The target is an acyl carrier protein from Streptomyces.

Target sequence: MSAATPGTTALVTALWADTFARPVSEVDPAEGFFEAGGTSYRALALMTRIEETFGVGIPLATILTEATVGFLAQEIDNRRSEALLAELDGLSDEEAARLLGAEDREGA

Starting binder sequence: SREAARAERHLIRLLKRVLRRPTRRNLDAFERGAEETMRRFRFGPHVVRWVRHNFRIAREDPRKREGALIKVMRALIALLMLQ

Modelled complex:
């Protein structure tokens, strides 16, 4: 598993802070969801905010059992890359070639 | 980042070369560049497997080669932009 990007970590930290009504500066990226005061309602809210912010779904059970800021940031990046690869797999060879033509027009 | 931008330019150059002349040497050079990039920027194992699969397609089926290589390049660019 690769490390999460700094941008993803920062956004997840902000969502976590908002979920637990804490300043961002007080978020411990290794603190567990229930240790921080998590409830089923907060888990659903966090799941929803992640979907809205990143366009990926994190299962509710994963949030309840495994979530820290660090874990979530990494999982979000993994799911975003998986979604990208799936999208590219869905392109026909002709569609993929057209994308190259559009990008290549800016090249030398 | 500056490193990511340099990697992208290098990969685009290699891709253009293989698309112009799809020799084994040019395919090998592009694949080596992609592998080095994935290692340097620590792309996840699922990305590495996916990229290698598409190189296999490109080598085995000339009708699918261009599409497979373009998909690899699109993935690498998108992931480098996150760096």
């Amino acid at each position: 598993m690769s490390a999460a990007t700094p941008g993803t970590t920062a956004l997840v930290t902000a969502l976590w802070a908002d979920t637990f009504a804490r300043p961002v500066s007080e978020v411990d990226p290794a603190e567990g969801f229930f240790e921080a005061g998590g409830t089923s309602y907060r888990a659903l809210a966090l799941m929803t905010r992640i979907e809205e912010t990143f366009g990926v779904g994190i299962p509710l059970a994963t949030i309840l059992t495994e979530a820290t800021v660090g874990f979530l940031a990494q999982e979000i990046d993994n799911r975003r890359s998986e979604a990208l690869l799936a999208e590219l797999d869905g392109l026909s060879d002709e569609e993929a070639a057209r994308l190259l033509g559009a990008e290549d027009r800016e090249g030398a | 980042s500056r490193e990511a931008a340099r990697a992208e330019r290098h990969l685009i150059r290699l891709l253009k070369r293989v698309l112009r002349r799809p020799t084994r040497r040019n395919l090998d050079a592009f694949e080596r560049g992609a592998e080095e990039t994935m290692r340097r920027f620590r792309f996840g194992p699922h990305v590495v497997r996916w990229v290698r699969h598409n190189f296999r397609i490109a080598r085995e089926d000339p009708r699918k080669r261009e599409g497979a290589l373009i998909k690899v390049m699109r993935a690498l660019i998108a992931l480098l932009m996150l760096q």

All structures and outcomes here are computed, so a prediction rather than a measurement settles each comparison.

Q: The starting binder is the first reference, and the first mutant carries L15V/W50H/L82A. Binder Trp50, in helix 3, lies against target Leu85, Leu88 and Asp89 and hydrogen-bonds to that aspartate. Binder Leu15 in helix 1 grazes target Leu100, and binder Leu82 in helix 4 grazes target Thr5 and Arg80. Would this mutant outcompete the reference?

A: No, it is predicted to lose by a wide margin, and it cannot be placed reliably on the target. Trp50 has the most contact to give up, making the smaller, more polar histidine the main suspect, though the edits are not separated.

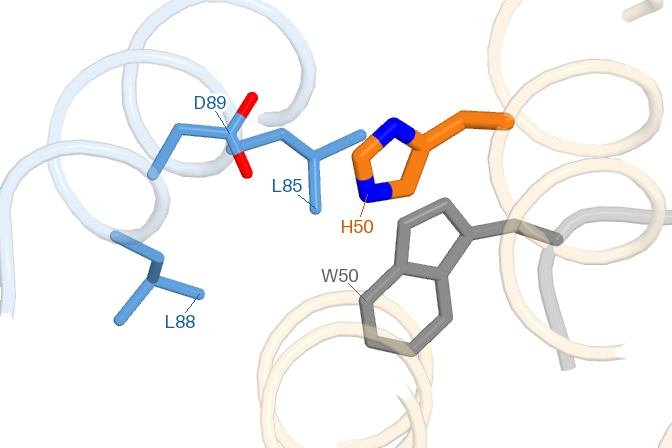
W50H beside target Leu85, Leu88 and Asp89, with the old side chain gray, the new one orange and target residues blue. Each close-up shows one of several predicted models, with close polar atoms joined by dashes; the description keeps to bonds found in a majority of the models.

Q: Binder Leu19, in helix 1, rests against target Leu100. Is L19V likely to strengthen binding?

A: No, the predicted effect is about neutral, and the reference stays. The shorter valine keeps no lasting contact with the target, which suggests that the leucine's contact contributes little.

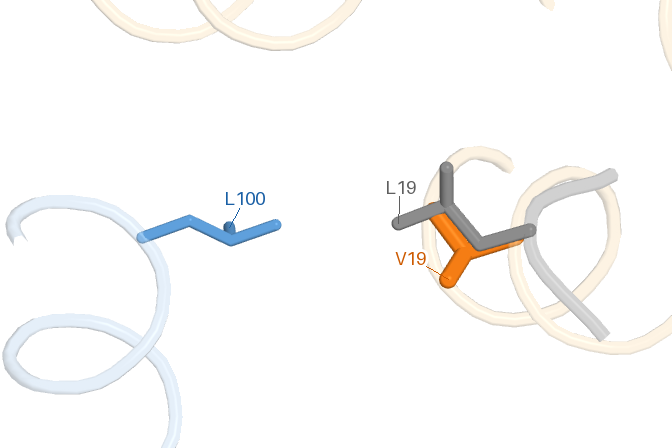
L19V shown with target Leu100.

Q: A75W replaces a helix 4 alanine that lightly touches target Leu84, Leu85 and Leu88. Is this mutant better, worse or the same as the reference?

A: Far worse, by prediction, with no dependable bound structure. Tryptophan generally suits leucine neighbors, but where even a methyl group reaches the target, there is probably no room for an indole ring.

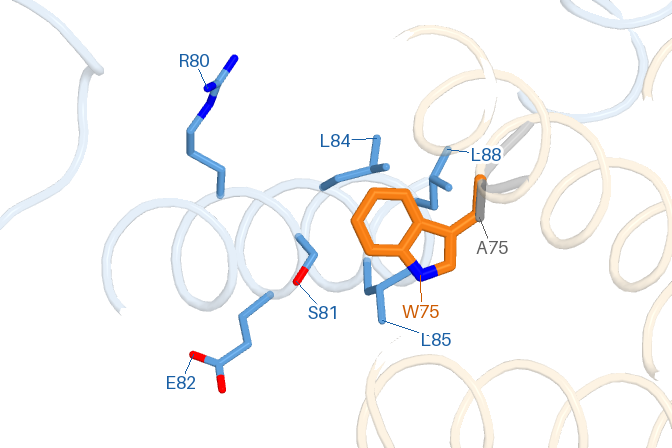
A75W overlaid on the reference pose, near target Ser81, Leu84, Leu85 and Leu88.

Q: Binder Ile70, in helix 4, sits against target Ala96, Ala97 and Leu100. Would the I70V mutant outcompete the reference?

A: Plausibly not; they are modelled as evenly matched, and isoleucine stays. Valine gives up the target alanines but still meets Leu100, so a somewhat smaller hydrophobic side chain appears sufficient.

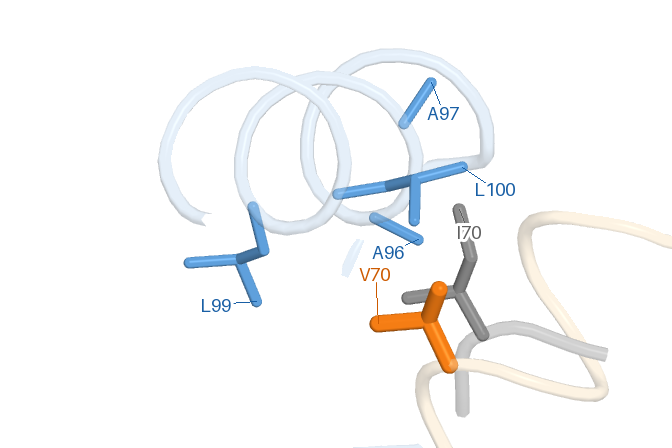
I70V with target Ala96, Ala97, Leu99 and Leu100.

Q: W50F changes only the binder tryptophan that covers target Leu85 and Leu88 and hydrogen-bonds to Asp89. Is it likely to strengthen binding?

A: No, it is expected to weaken binding greatly, and no convincing complex emerges. Phenylalanine is aromatic but smaller, and lacks the indole NH. The site seems to need tryptophan's broad surface, its hydrogen bond, or both.

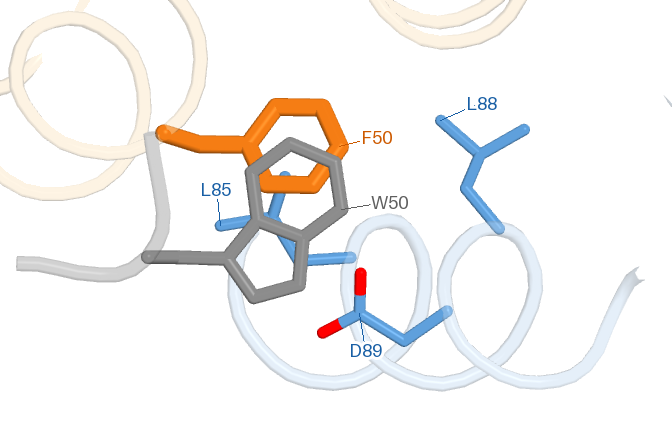
W50F with target Leu85, Leu88 and Asp89.

Q: Binder Lys16, in helix 1, just reaches target Asp104. Is the K16L mutant better, worse or the same as the reference?

A: Worse, as computed, and its position on the target is uncertain. Leucine removes a positive charge near an acidic stretch of the target, an attraction that may matter even with little direct contact.

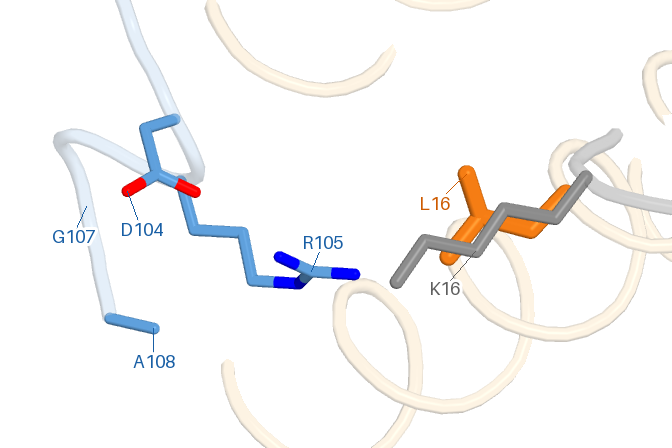
K16L near target Asp104, Arg105, Gly107 and Ala108.

Q: G44N/V47I changes a loop glycine that brushes target Ser2 and a helix 3 valine that brushes target Ser81 and Leu85. Would this mutant outcompete the reference?

A: No, it is predicted to lose. Its placement is too doubtful for contacts to explain why. A less flexible loop or crowding by isoleucine could be responsible.

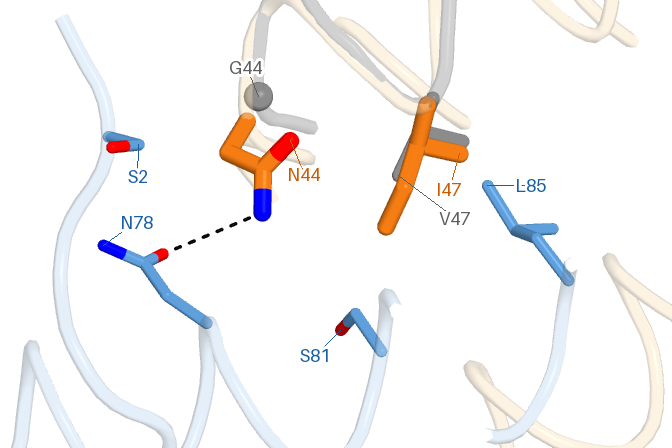
G44N/V47I with target Ser2, Asn78, Ser81 and Leu85.

Q: W50S puts serine where the binder's tryptophan spans target Leu85, Leu88 and Asp89. Is it likely to strengthen binding?

A: No, predicted binding is far weaker, with no settled arrangement of the chains. Serine can donate a hydrogen bond, but it is probably too short to replace the indole's, and it offers the leucines almost no nonpolar surface.

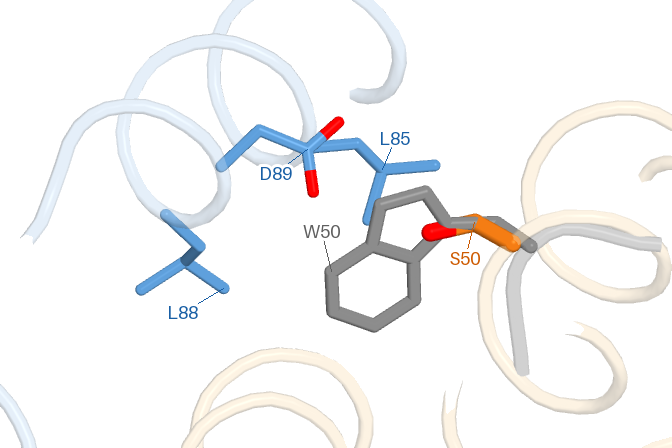
W50S overlaid on the reference pose, beside target Leu85, Leu88 and Asp89.

Q: R74M/A75I/A78L alters helix 4. Binder Arg74 lies along target Leu88 and Leu99, binder Ala75 skims target Leu84, Leu85 and Leu88, and binder Ala78 meets target Leu84. Is this mutant better, worse or the same?

A: Far worse in the prediction, which yields no trustworthy interface. Enlarging both alanines may hold the helix away from the target, in line with A75W, but no single edit can be blamed.

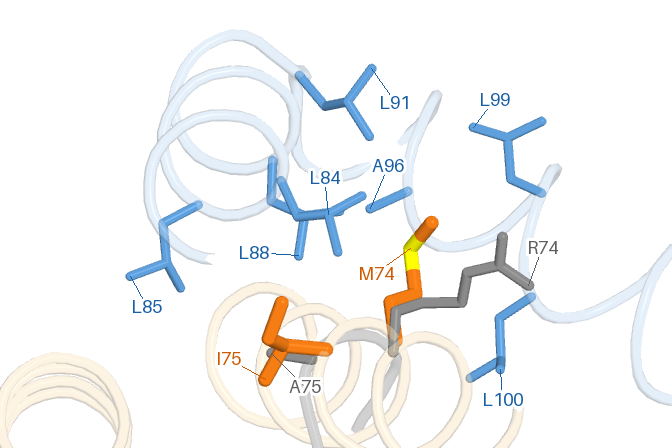
R74M/A75I with target Leu84, Leu85, Leu88 and Leu99.

Q: Binder Ile12, in helix 1, has no consistent target contact, while binder Lys64, in helix 4, leans on target Asp93. Would the I12M/K64R mutant outcompete the reference?

A: Yes, it is predicted to, and it becomes the reference. Binder Met12 still makes no regular contact, and Arg64 keeps the positive charge but only grazes target Asp93. The contacts do not explain the gain.

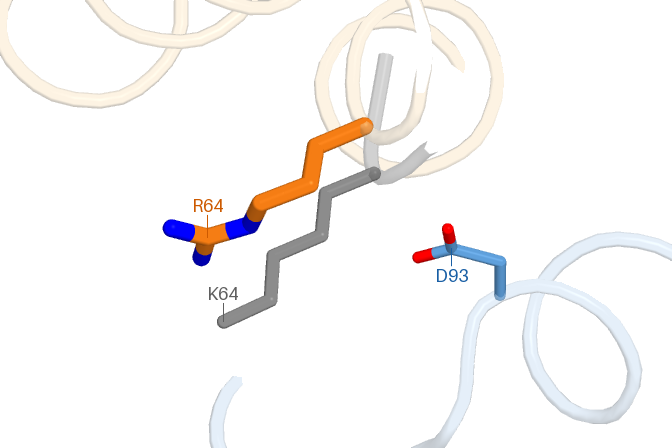
K64R beside target Asp93.

Q: In this reference, binder Leu15 has no stable target partner, binder Arg42 in a loop brushes target Met1, Ser2 and Ala3, and binder Leu79 in helix 4 presses on target Ser81 and Leu84. Is L15A/R42S/L79M likely to strengthen binding?

A: No, it is expected to weaken it. Binder Ala15 stays out of contact, Ser42 grazes only target Ser2, and binder Met79 keeps target Ser81 but loses Leu84. That lost hydrophobic contact is a plausible cause, though the other edits may contribute.

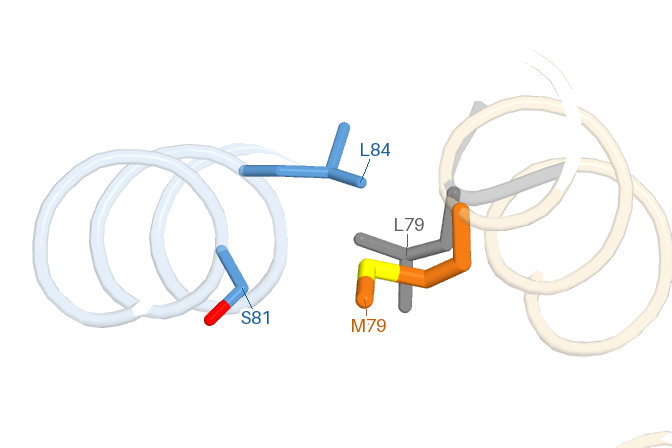
L79M with target Ser81 and Leu84.

Q: W50R/A78M/L82I replaces the tryptophan on target Leu85, Leu88 and Asp89, the alanine on target Leu84, and the leucine skimming target Thr5 and Arg80. Is this mutant better, worse or the same?

A: Far worse, as modelled, and no reliable contacts can be read. Arginine could in principle pair with target Asp89, but would probably cover the leucines poorly. The result fits the other Trp50 replacements, although methionine may also crowd binder position 78.

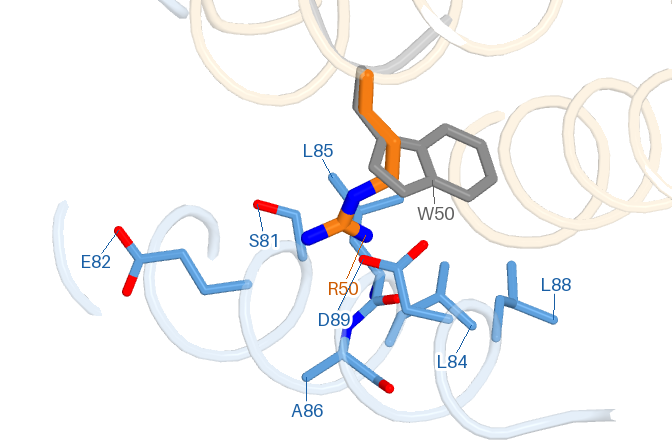
W50R overlaid on the reference pose, near target Glu82, Leu85, Leu88 and Asp89.

Q: Binder Leu15 lacks a steady contact, binder Pro45 in helix 3 just reaches target Met1, and binder Ile70 rests on target Ala96, Ala97 and Leu100. Would the L15Y/P45I/I70F mutant outcompete the reference?

A: Plausibly not; they are predicted to be about level, so the reference stays. Binder Tyr15 gains target Leu100, binder Ile45 holds no contact, and Phe70 meets target Ala96, Leu99 and Leu100. This region seems to accommodate larger rings without a net benefit.

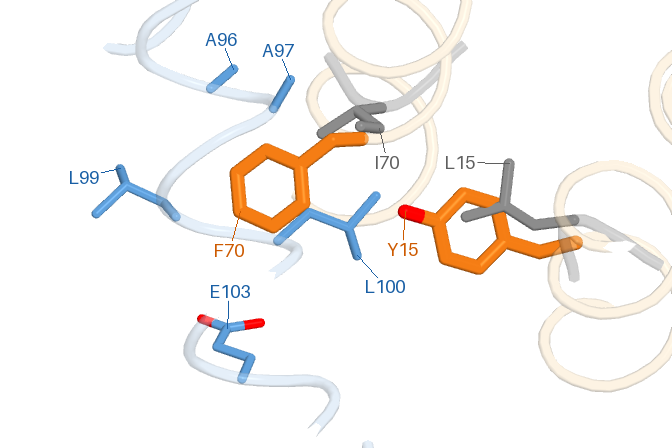
L15Y/I70F with target Ala96, Ala97, Leu99 and Leu100.

Q: Binder Arg64 lightly touches target Asp93, and binder Leu79 sits against target Ser81 and Leu84. Is R64K/L79V likely to strengthen binding?

A: No, computed binding is much weaker, and the complex is poorly defined. The starting binder docks with Lys64, so suspicion falls mainly on Val79, which is shorter than leucine and less suited to a helix. That edit is not tested alone, however.

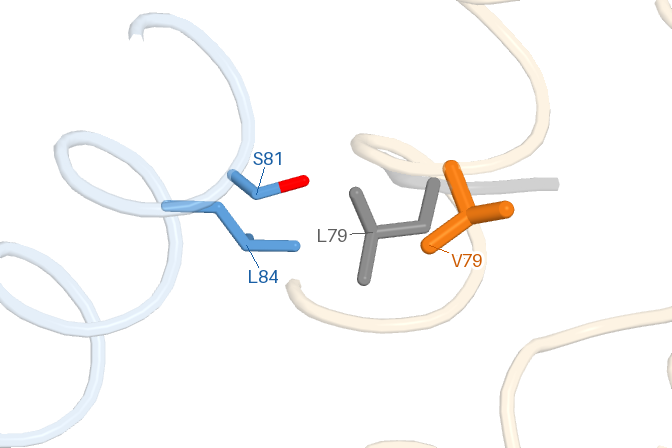
L79V with target Ser81 and Leu84.

Q: L15I/G67Y/I70Y changes a leucine with no regular target contact, a helix 4 glycine grazing target Asp93, and the isoleucine on target Ala96, Ala97 and Leu100. Is this mutant better, worse or the same?

A: Worse, by prediction. Binder Ile15 finds no partner. Binder Tyr67 meets target Ala96 and hydrogen-bonds to the backbone of target Leu91, while binder Tyr70 lies on target Leu100 and Glu103. Meanwhile, binder Lys71 loses its hydrogen bond and packing with target Leu91 and forms a salt bridge with Asp89. The new contacts may not repay the disturbance to this lysine.

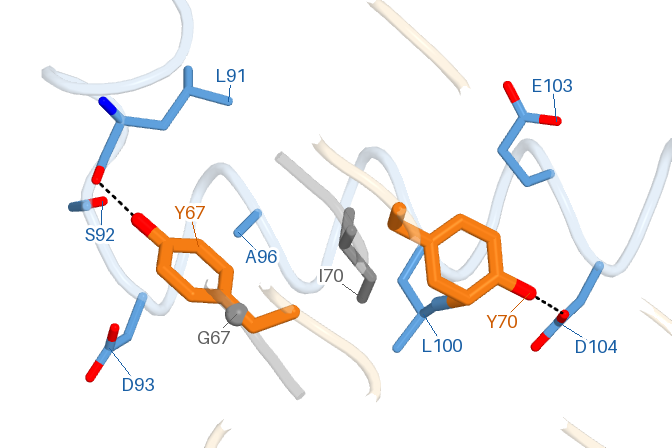
G67Y/I70Y with target Leu91, Asp93, Ala96, Leu100 and Glu103.

Q: Binder Pro45 brushes target Met1, and Gln83, at the binder's C-terminus, brushes target Thr5. Would the P45Y/Q83L mutant outcompete the reference?

A: Plausibly not; the computed outcome is roughly a tie, and neither edit is kept. Binder Tyr45 makes no lasting contact and Leu83 only skims target Thr5, so both positions appear peripheral.

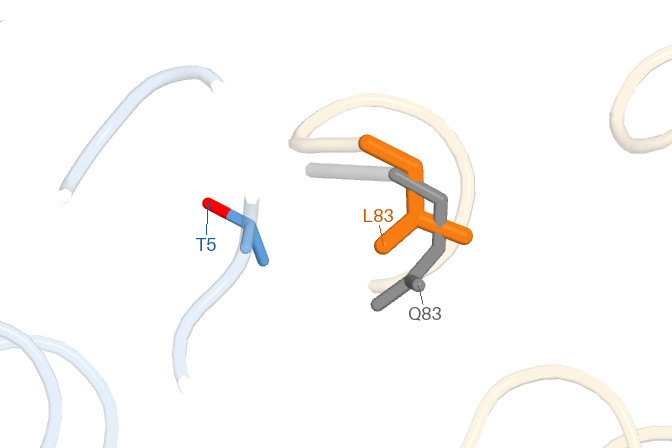
Q83L beside target Thr5.

Q: In the current reference, binder Arg74 in helix 4 lies against target Leu88. Is R74L likely to strengthen binding?

A: Yes, predicted binding is far stronger, and this mutant becomes the reference. Binder Leu74 nestles among target Leu88, Ala96, Leu99 and Leu100. Helix 1 engages too: binder Met12 and Leu15 now meet target Leu100, and binder Lys16 forms a salt bridge with target Asp104. Leucine probably fills a nonpolar hollow where arginine's charge is costly to bury. In hindsight, this points to the enlarged alanines in R74M/A75I/A78L, though methionine may also fit less well than leucine.

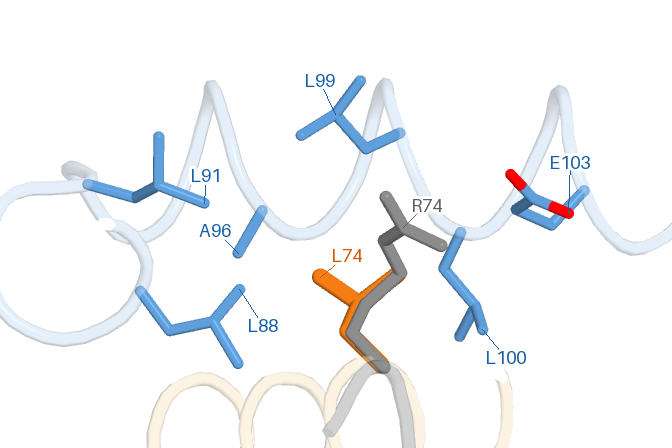
R74L among target Leu88, Leu91, Ala96, Leu99 and Leu100.

Q: Binder Gly44 grazes target Ser2, binder Met81 in helix 4 has no consistent contact, and its neighbor Leu82 just reaches target Thr5 and Arg80. Is the G44N/M81R/L82R mutant better, worse or the same?

A: Better, as predicted, and all three edits enter the reference. Binder Asn44 hydrogen-bonds to target Asn78, and binder Arg81 forms a salt bridge with target Glu103 and hydrogen-bonds to its backbone. Binder Arg82 lies against target Arg80 despite their like charges, and binder His46 loses its hydrogen bond to target Ser81. The new polar links plausibly outweigh these costs, though no edit is isolated. Since Asn44 is tolerated here, the G44N/V47I loss may reflect the isoleucine or the different background.

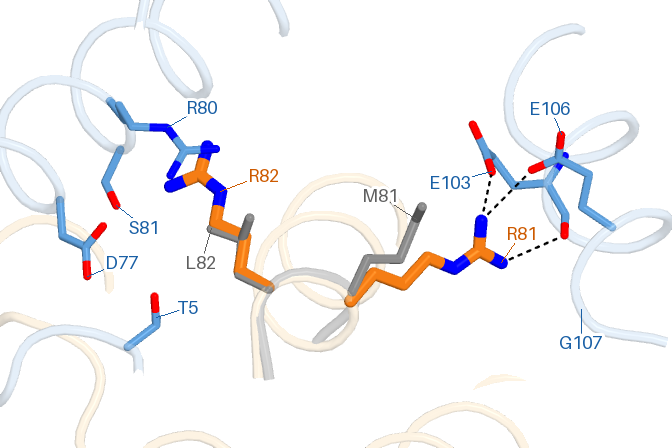
M81R/L82R with target Thr5, Asp77, Arg80 and Glu103.

Q: K71F/I77N/R81Y alters helix 4. Binder Lys71 lies against target Leu88 and Leu91 and hydrogen-bonds to their backbones, binder Ile77 brushes target Leu100 and Glu103, and binder Arg81 pairs with that glutamate. Would this mutant outcompete the reference?

A: No, it is expected to lose heavily, and no credible docking emerges. Phenylalanine cannot supply lysine's hydrogen bonds, tyrosine cannot form a salt bridge, and asparagine tends to destabilize helices. Any of these could contribute.

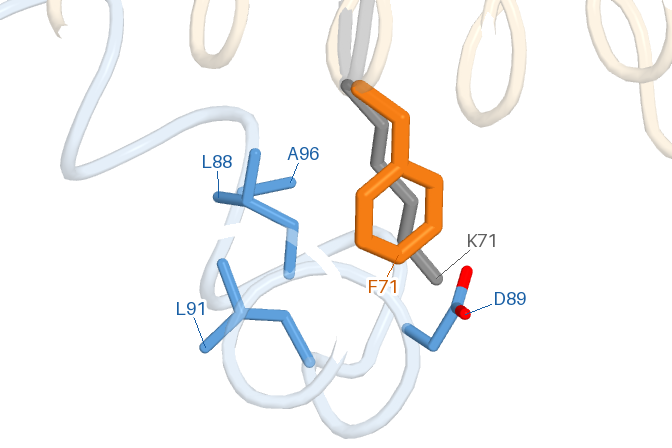
K71F overlaid on the reference pose, beside target Leu88, Asp89, Leu91 and Ala96.

The best design overall carries I12M/G44N/K64R/R74L/M81R/L82R. It is predicted to bind far better than the start, and its interface is modelled with confidence.

Final binder sequence: SREAARAERHLMRLLKRVLRRPTRRNLDAFERGAEETMRRFRFNPHVVRWVRHNFRIAREDPRRREGALIKVMLALIALLRRQ

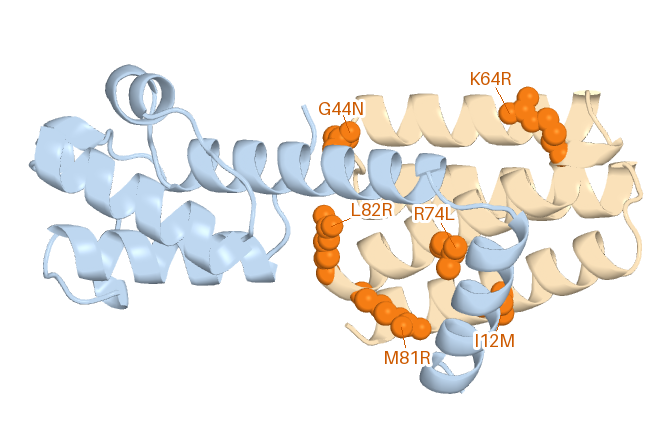
The whole final complex, with the target pale blue, the binder pale orange and side chains that differ from the start as orange spheres.

The predictions favor a binder that covers the target's leucines, from Leu84 to Leu100, with well-fitted hydrophobic side chains. The clearest preferences are tryptophan at binder position 50, spanning target Leu85 and Leu88 while hydrogen-bonding to Asp89, and leucine at binder position 74. Binder position 75 appears to need a small residue. Combined edits suggest, less firmly, keeping binder Ala78 and Leu79 against target Leu84. Binder positions 19 and 70 tolerate some change in hydrophobic size.

Around this core, the predictions favor complementary polar groups: binder Lys16 near target Asp104 and, on evidence from combined edits, binder Lys71 at the backbone of target Leu88 and Leu91, binder Arg81 at target Glu103, and binder Asn44 at target Asn78. On the binder, they disfavor replacing Trp50, adding bulk at position 75, leaving arginine at position 74, and trading the interface lysines for nonpolar residues.